# Fitting a nanobody to a helical site on a Paenibacillus phage tail protein

This largely helical site on a Paenibacillus phage tail protein mixes hydrophobic side chains with lysines and glutamates. A binder has to cover the greasy parts without burying charges that lack a partner. All structures and binding effects here were computed, not measured.

Target: MEQEQMNLIMGIGPELQFSADIKKTIRVGTVKQIKEVNELHNDGLIKIKYSLAIGTPEEKEVATAKWVEILNIICIEGFDKEEFEDSIPELMESAVERFLLGQQGAG

Starting nanobody: EVQLVESGGGLVQAGGSLRLFCAASGFTVSGYAFAWLRQAPGKRREWVALIDPTGSTDYADSVKDRFTISRDNAKNTVSLQMNSLKPEDTAIYFCARLGLFYVSLWGQGTQVTVSS

The predicted pose of the binder on its target:
């Protein structure tokens, strides 16, 4: 069995960098995991979705906790608040997008 | 170069209307989320309107039903229609392109002054 097929069966997606010192393996999400991430993401209320970009300091703190939880689901090794604070925002956004689009192992 | 340039600000009497424009260059607006934010003297900058890549919108309670954000992909602009203006709406208004975790691009701002 090819390594790519074994990885897909085990839900193992690509390795992505989040900073010079932070590298994580992104899950190929199950239907349940994708649903859980979408529920935490609160897609139906876009002011909450963008709170890290435009929220008050209090709203940003709440949003940070939510996004750490989301990244912890997305990354096989887990993800914590210190890693969130040390990560490059554009790379975190790319990882979330990749997980939700389901393009694990591509490119 | 990649930039946002706001226009359409000015002086208007209370109860009046004004339309702000945010022109994007160096990228297309269709793939991004945008916000209008405002900052009154001595106050924190606050968001007033949002539009996501799908066209879904949201508004701060203070401007709901008076302000409308929209996107024009053909003109590569985002706009803010402001109706029933109040003196409390006096502020510098900023257009912002959004990522999930940060504002990825700011405009320079345009002054809106609402006189009683």
């Amino acid at each position: 069995m090819e390594q790519e097929q074994m990885n897909l069966i085990m839900g193992i997606g690509p390795e992505l960098q989040f900073s010079a010192d932070i590298k994580k393996t992104i899950r190929v999400g199950t239907v349940k995991q994708i649903k859980e991430v979408n529920e935490l993401h609160n897609d139906g209320l876009i002011k909450i979705k963008y709170s890290l970009a435009i929220g008050t300091p209090e709203e940003k703190e709440v949003a940070t906790a939510k996004w750490v939880e989301i990244l912890n689901i997305i990354c096989i090794e887990g993800f914590d608040k210190e890693e969130f604070e040390d990560s490059i925002p554009e790379l975190m956004e790319s990882a979330v997008e990749r997980f939700l689009l389901g393009q694990q192992g591509a490119g | 170069e990649v930039q946002l340039v706001e226009s359409g600000g000015g002086l208007v009497q209370a109860g009046g209307s004004l339309r702000l424009f945010c022109a994007a260059s160096g990228f297309t607006v269709s793939g991004y989320a945008f916000a209008w934010l405002r900052q009154a003297p001595g106050k924190r900058r606050e968001w007033v309107a949002l539009i996501d890549p799908t066209g879904s919108t949201d508004y701060a309670d203070s401007v709901k039903d008076r302000f409308t954000i929209s996107r024009d992909n053909a003109k590569n602009t985002v706009s803010l229609q402001m109706n029933s203006l109040k003196p409390e709406d006096t502020a510098i208004y900023f257009c912002a392109r959004l990522g999930l975790f940060y504002v990825s691009l700011w405009g320079q701002g345009t002054q809106v002054t609402v006189s009683s």

Numbering is sequential along each chain, without an antibody scheme. Every trial modified the nanobody and was compared with the template, the best design up to that point.

## Trial 1: aspartate 52 to tyrosine, threonine 57 to serine, leucine 98 to glutamine, leucine 100 to isoleucine

In CDR2, Asp52 touched target Ile46, which Thr57 only grazed. In CDR3, Leu98 met target Tyr50 and Ile54, while Leu100 met Lys49, Tyr50, Trp67 and Glu93. Predicted binding was much weaker. The variant could not be placed reliably, and no single substitution can be blamed.

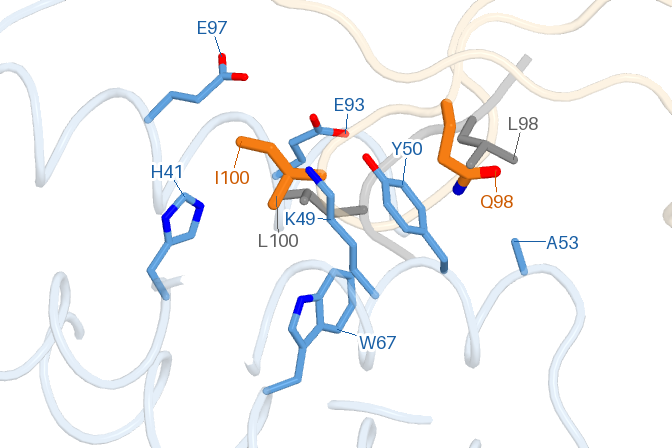
Leucine 100 to isoleucine and leucine 98 to glutamine near target Tyr50 and Trp67, with old side chains gray, new ones orange and target residues blue. Only one of the repeated predictions is pictured each time, with dashes for its possible hydrogen bonds; the discussion ignores those that don't recur across predictions.

## Trial 2: glycine 99 to tyrosine

Gly99 in CDR3 only brushed target Tyr50, Ala53 and Glu93. With tyrosine, predicted binding was essentially unchanged, and the template stayed. The ring hydrogen-bonded to target Glu90, but the binder's Leu100 shifted away from Lys49 and Trp67 and lost its backbone bond to Glu93. Gains and losses may have cancelled.

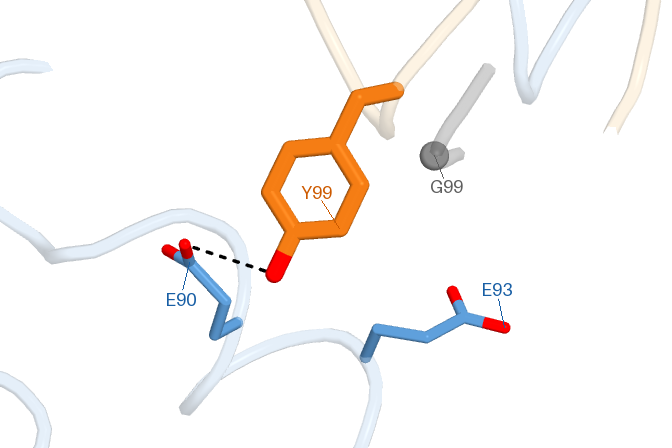
Glycine 99 to tyrosine, with target Glu90 and Glu93.

## Trial 3: phenylalanine 101 to methionine

Phe101 in CDR3 sat among target Leu52, Trp67, Phe84, Met92 and Glu93. The substitution left predicted binding about the same and was not kept. Methionine retained those neighbours, adding Pro89 and a backbone hydrogen bond to Glu93. A long, flexible hydrophobic chain could apparently stand in for the ring.

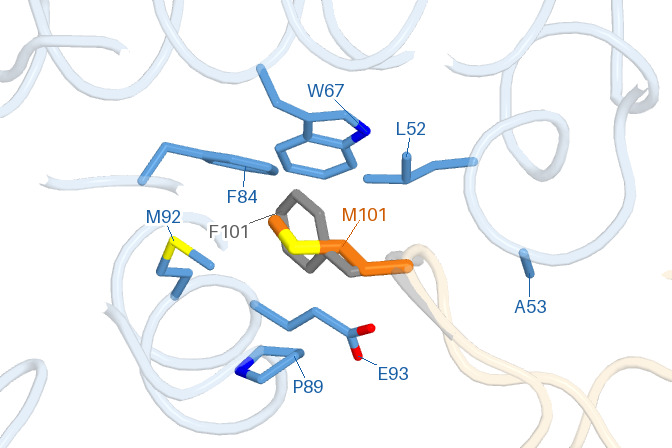
Phenylalanine 101 to methionine among target Leu52, Trp67, Phe84 and Met92.

## Trial 4: leucine 100 to histidine, phenylalanine 101 to glutamate

Both original residues touched target Trp67, and Phe101 also reached Phe84 and Met92. The pair of substitutions weakened predicted binding. His100 kept only target Lys49 and Glu93, while Glu101 met just Leu52 and Pro89. Polar groups probably suited this hydrophobic patch poorly, though their separate effects were unresolved.

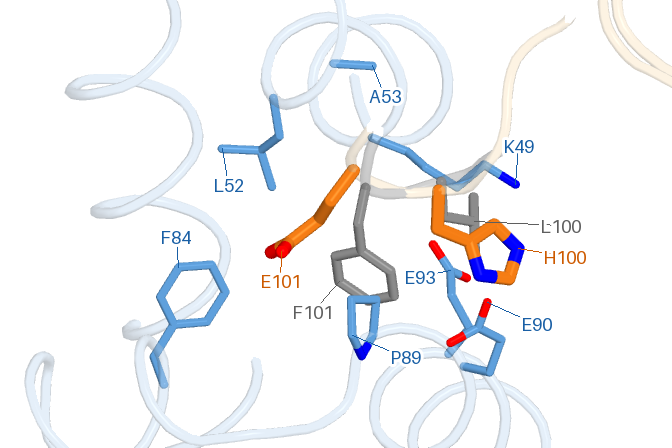
Leucine 100 to histidine and phenylalanine 101 to glutamate near target Lys49, Leu52 and Glu93, with the old binder overlaid on the new pose.

## Trial 5: leucine 100 to phenylalanine, tyrosine 102 to glutamine

Leu100 lay against target Lys49, Tyr50, Trp67 and Glu93, and its CDR3 neighbour Tyr102 against Pro89 and Glu90. Predicted binding was stronger, making this the new template. Phe100 preserved leucine's contacts and extended to target His41, while Gln102 touched only Pro89. The larger ring plausibly filled the space better, although this trial alone could not separate the substitutions.

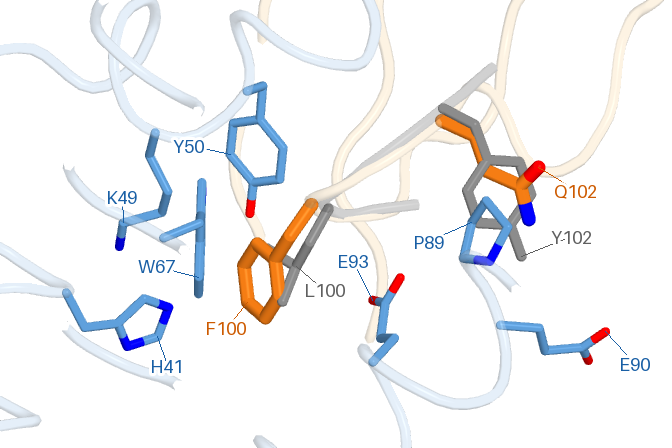
Leucine 100 to phenylalanine and tyrosine 102 to glutamine, with target His41, Trp67 and Pro89.

## Trial 6: valine 103 to threonine

Val103 in CDR3 rested on target Ala53. Threonine made predicted binding far weaker, with no trustworthy pose. Trading a methyl for a hydroxyl may have disturbed a nonpolar contact or the loop's shape, but one small contact hardly explains such a loss.

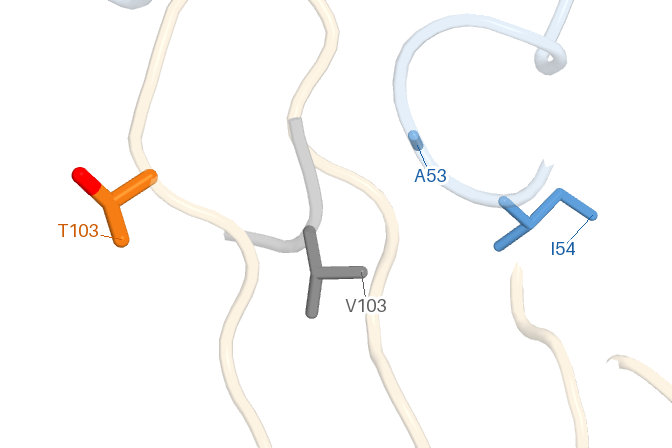
Valine 103 to threonine near target Ala53 and Ile54, with the variant overlaid on the earlier pose.

## Trial 7: alanine 35 to phenylalanine

Ala35 in CDR1 made only glancing contact with target Ile54. Predicted binding became much weaker. Phe35 reached Ile54, but the binder's Leu98 lost that residue, and CDR2 lost contacts with target Ile46 and Lys47. The ring probably crowded out its neighbours.

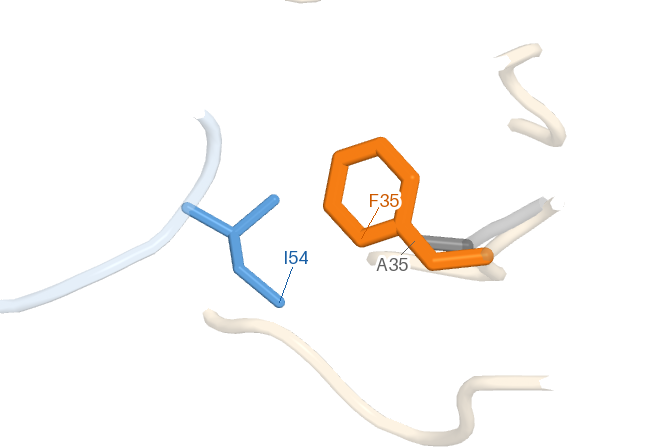
Alanine 35 to phenylalanine beside target Ile54.

## Trial 8: glutamine 102 to tyrosine

Gln102 touched only target Pro89. Restoring tyrosine strengthened predicted binding and gave the next template. Tyr102 covered target Pro89, Glu90 and Glu93, while Phe100 gained Val96 and the Phe101 backbone hydrogen-bonded to Glu93. The broad ring seemed to help seat the loop. This design differed from the start only by Phe100, so that substitution was favorable on its own.

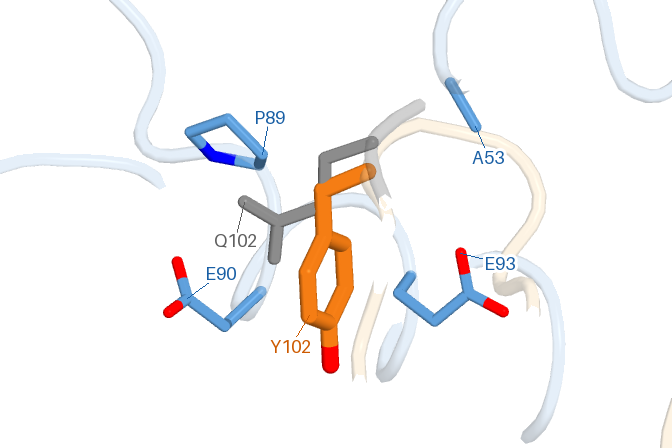
Glutamine 102 to tyrosine, with target Pro89, Glu90 and Glu93.

## Trial 9: aspartate 52 to glutamate, tyrosine 102 to arginine

Asp52 now touched target Ile46 and Tyr50, and Tyr102 spanned Pro89, Glu90 and Glu93. Predicted binding came out weaker. Glu52 formed a salt bridge with target Lys49 and Arg102 another with Glu90, but position 102 left Glu93 and the Phe101 backbone bond disappeared. Charge pairs compete with water, and may not have repaid those losses.

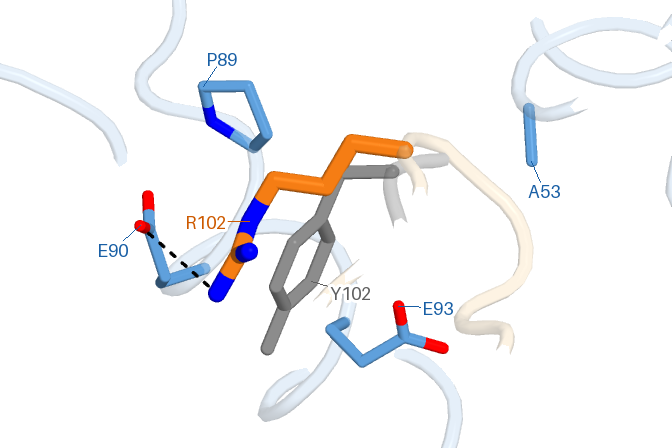
Tyrosine 102 to arginine, with target Pro89, Glu90 and Glu93.

## Trial 10: threonine 54 to serine, serine 56 to threonine, aspartate 58 to glutamate, glycine 99 to glutamine

In CDR2, Thr54 had no lasting target contact, Ser56 touched target Ile46, and Asp58 touched Ile46 and Lys47. Gly99 contributed little contact. Together the substitutions gave stronger predicted binding, and all four entered the template.

Glu58 reached target Leu45 and hydrogen-bonded to the backbone of Ile46 and Lys47, while Gln99 hydrogen-bonded to Glu93 and Glu97. Thr56 stayed on Ile46, and Ser54 remained free. Longer polar side chains reaching new partners offer a likely explanation, but none was tested alone.

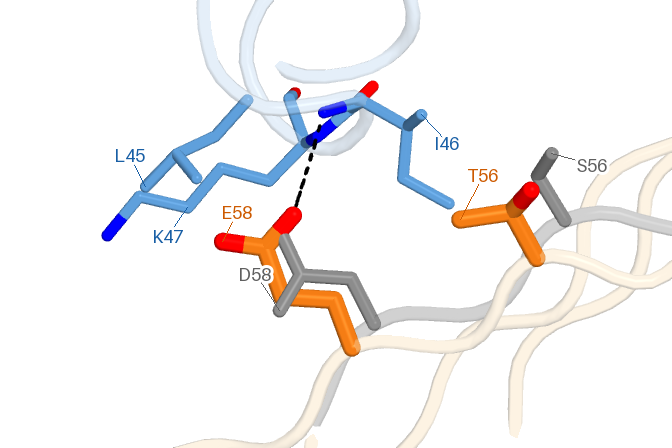
Aspartate 58 to glutamate and serine 56 to threonine, with target Leu45, Ile46 and Lys47.

## Trial 11: phenylalanine 100 to arginine

Phe100 was surrounded by target His41, Lys49, Tyr50, Trp67, Glu93 and Val96. With arginine, predicted binding was weaker. Only Lys49 and Trp67 remained in contact, and the new positive charge lay close to that lysine. Repulsion and lost packing probably both contributed.

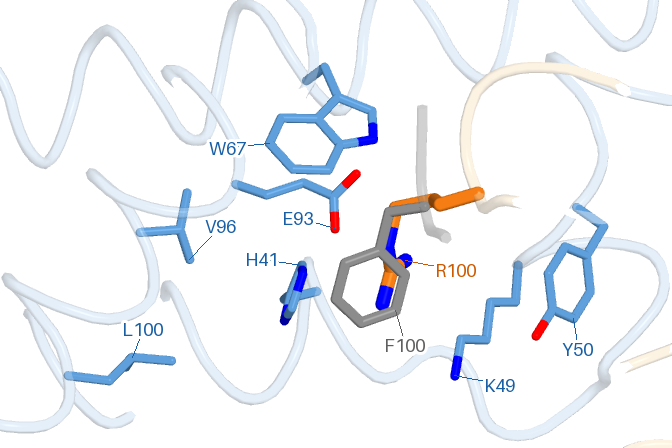
Phenylalanine 100 to arginine near target Lys49, Tyr50 and Trp67.

## Trial 12: leucine 50 to phenylalanine, glutamate 58 to aspartate

The binder's Leu50, in CDR2, touched target Ile46, Lys47 and Tyr50, while Glu58 bonded to the target backbone. Far weaker predicted binding followed. Phe50 lost Lys47, and Asp58 held no stable contact. Added bulk, shortened reach or both may have unseated CDR2.

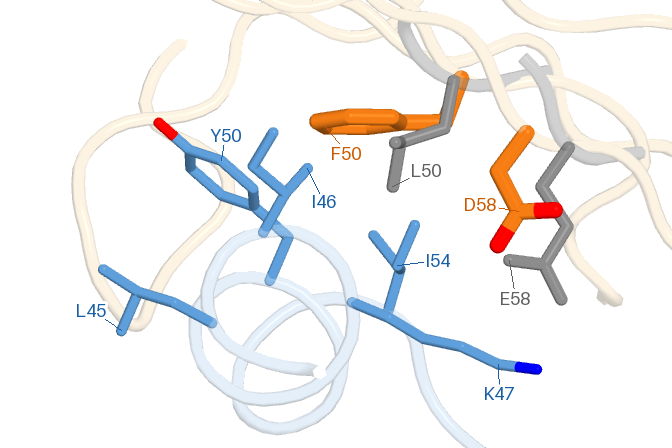
Glutamate 58 to aspartate and leucine 50 to phenylalanine, with target Ile46, Lys47 and Tyr50.

## Trial 13: phenylalanine 100 to asparagine

The Phe100 ring stretched between target His41, Tyr50, Trp67 and Val96. Asparagine left predicted binding much weaker. It touched only Lys49, Trp67 and Glu93, and the binder's Glu58 and Gln99 lost hydrogen bonds too. Since a neutral residue also fared badly, hydrophobic bulk seemed to matter here beyond avoiding positive charge.

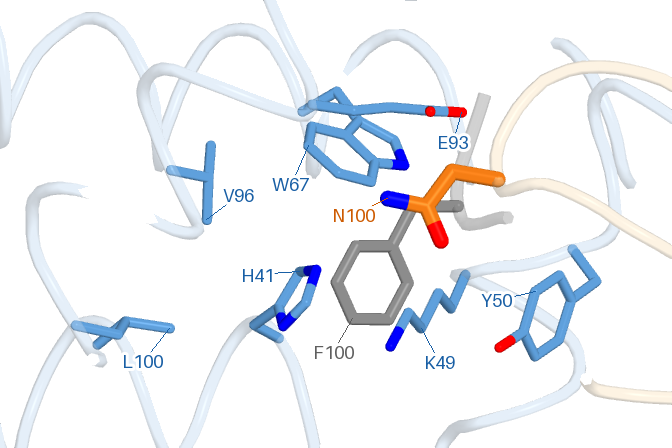
Phenylalanine 100 to asparagine near target His41, Trp67 and Glu93.

## Trial 14: phenylalanine 101 to histidine

Phe101 nestled among target Leu52, Trp67, Phe84, Pro89, Met92, Glu93 and Val96. Predicted binding was far weaker with histidine. It kept only Leu52, Pro89 and Glu93, and the binder's Glu58 lost its bonds to the target backbone. Given that methionine had been tolerated, hydrophobicity appeared more important than an aromatic ring.

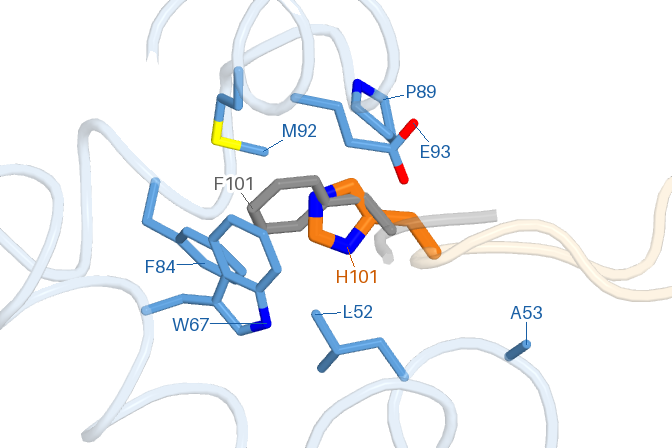
Phenylalanine 101 to histidine among target Leu52, Trp67, Phe84 and Met92.

## Trial 15: phenylalanine 101 to valine

Phe101 reached into the pocket lined by target Trp67, Phe84 and Met92. This substitution also greatly weakened predicted binding. Valine lost all three, touching Leu52 and Pro89 and forming a backbone hydrogen bond with Ala53. Although hydrophobic, it was probably too short.

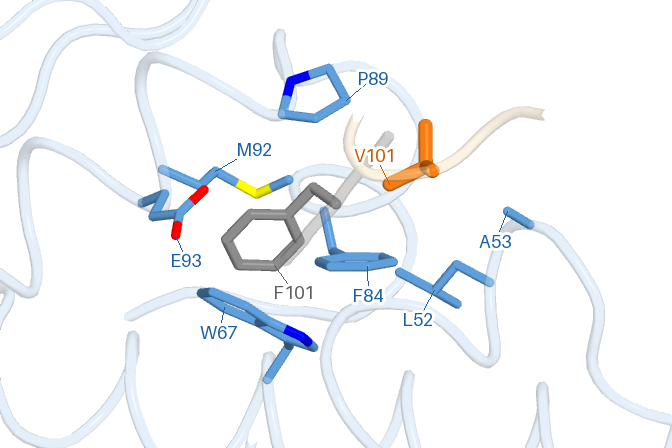
Phenylalanine 101 to valine, with target Leu52, Ala53, Phe84 and Pro89.

## Trial 16: threonine 56 to aspartate, glutamate 58 to aspartate, phenylalanine 100 to leucine, tyrosine 102 to arginine

Thr56 and Glu58 both touched target Ile46, Phe100 lay against Tyr50 and Trp67, and Tyr102 covered Pro89, Glu90 and Glu93. Predicted binding was much weaker. Asp56 left Ile46, Asp58 kept its backbone bond to Ile46 but lost Lys47, Leu100 lost both aromatic partners, and Arg102 merely skimmed Ala53. Both loops seemed to slip, with no single cause identifiable.

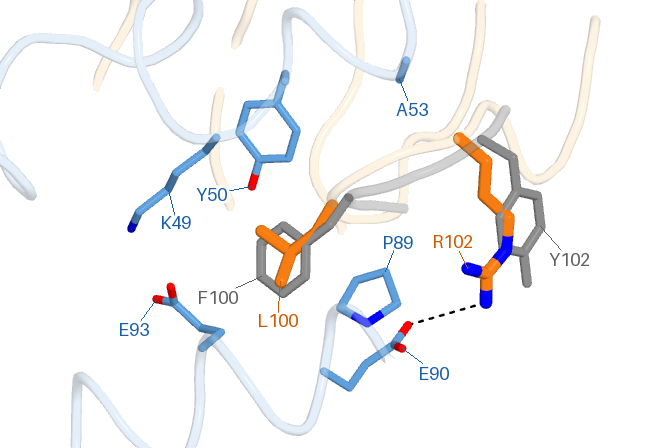
Phenylalanine 100 to leucine and tyrosine 102 to arginine near target Lys49, Pro89 and Glu93, with the old binder overlaid on the new pose.

## The resulting design

The best design was the template from trial 10, carrying Ser54, Thr56, Glu58, Gln99 and Phe100. Its predicted binding was far stronger than the starting nanobody's, and its interface was modelled with confidence.

Final nanobody: EVQLVESGGGLVQAGGSLRLFCAASGFTVSGYAFAWLRQAPGKRREWVALIDPSGTTEYADSVKDRFTISRDNAKNTVSLQMNSLKPEDTAIYFCARLQFFYVSLWGQGTQVTVSS

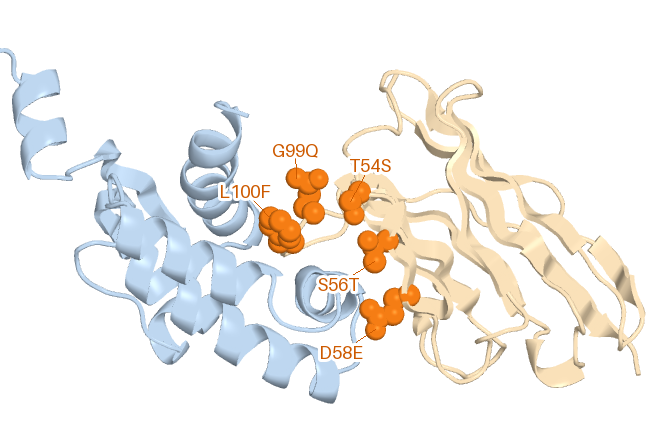
The final complex, with the target pale blue, the binder pale orange and side chains that differ from the start as orange spheres.

## What this target wants

The predictions favored large hydrophobic side chains in CDR3: phenylalanine at binder position 100, against target His41, Tyr50 and Trp67, and phenylalanine or methionine at 101, reaching Phe84 and Met92. Beside them, they favored Tyr102 over target Pro89 and Glu90, and Val103 against Ala53.

Around that core, the preferred design used Glu58 to reach the target backbone at Ile46 and Lys47, and Gln99 to bond with Glu93 and Glu97, although their benefit was seen only within a group of substitutions. The binder's Trp47, Leu50 and Leu98 supplied further packing along target Ile46 to Ile54.

The predictions disfavored polar or charged residues at binder positions 100 and 101, a short side chain at 101, a bulky ring at 35 and a hydroxyl at 103. New salt bridges were no guarantee of stronger predicted binding when existing contacts were lost.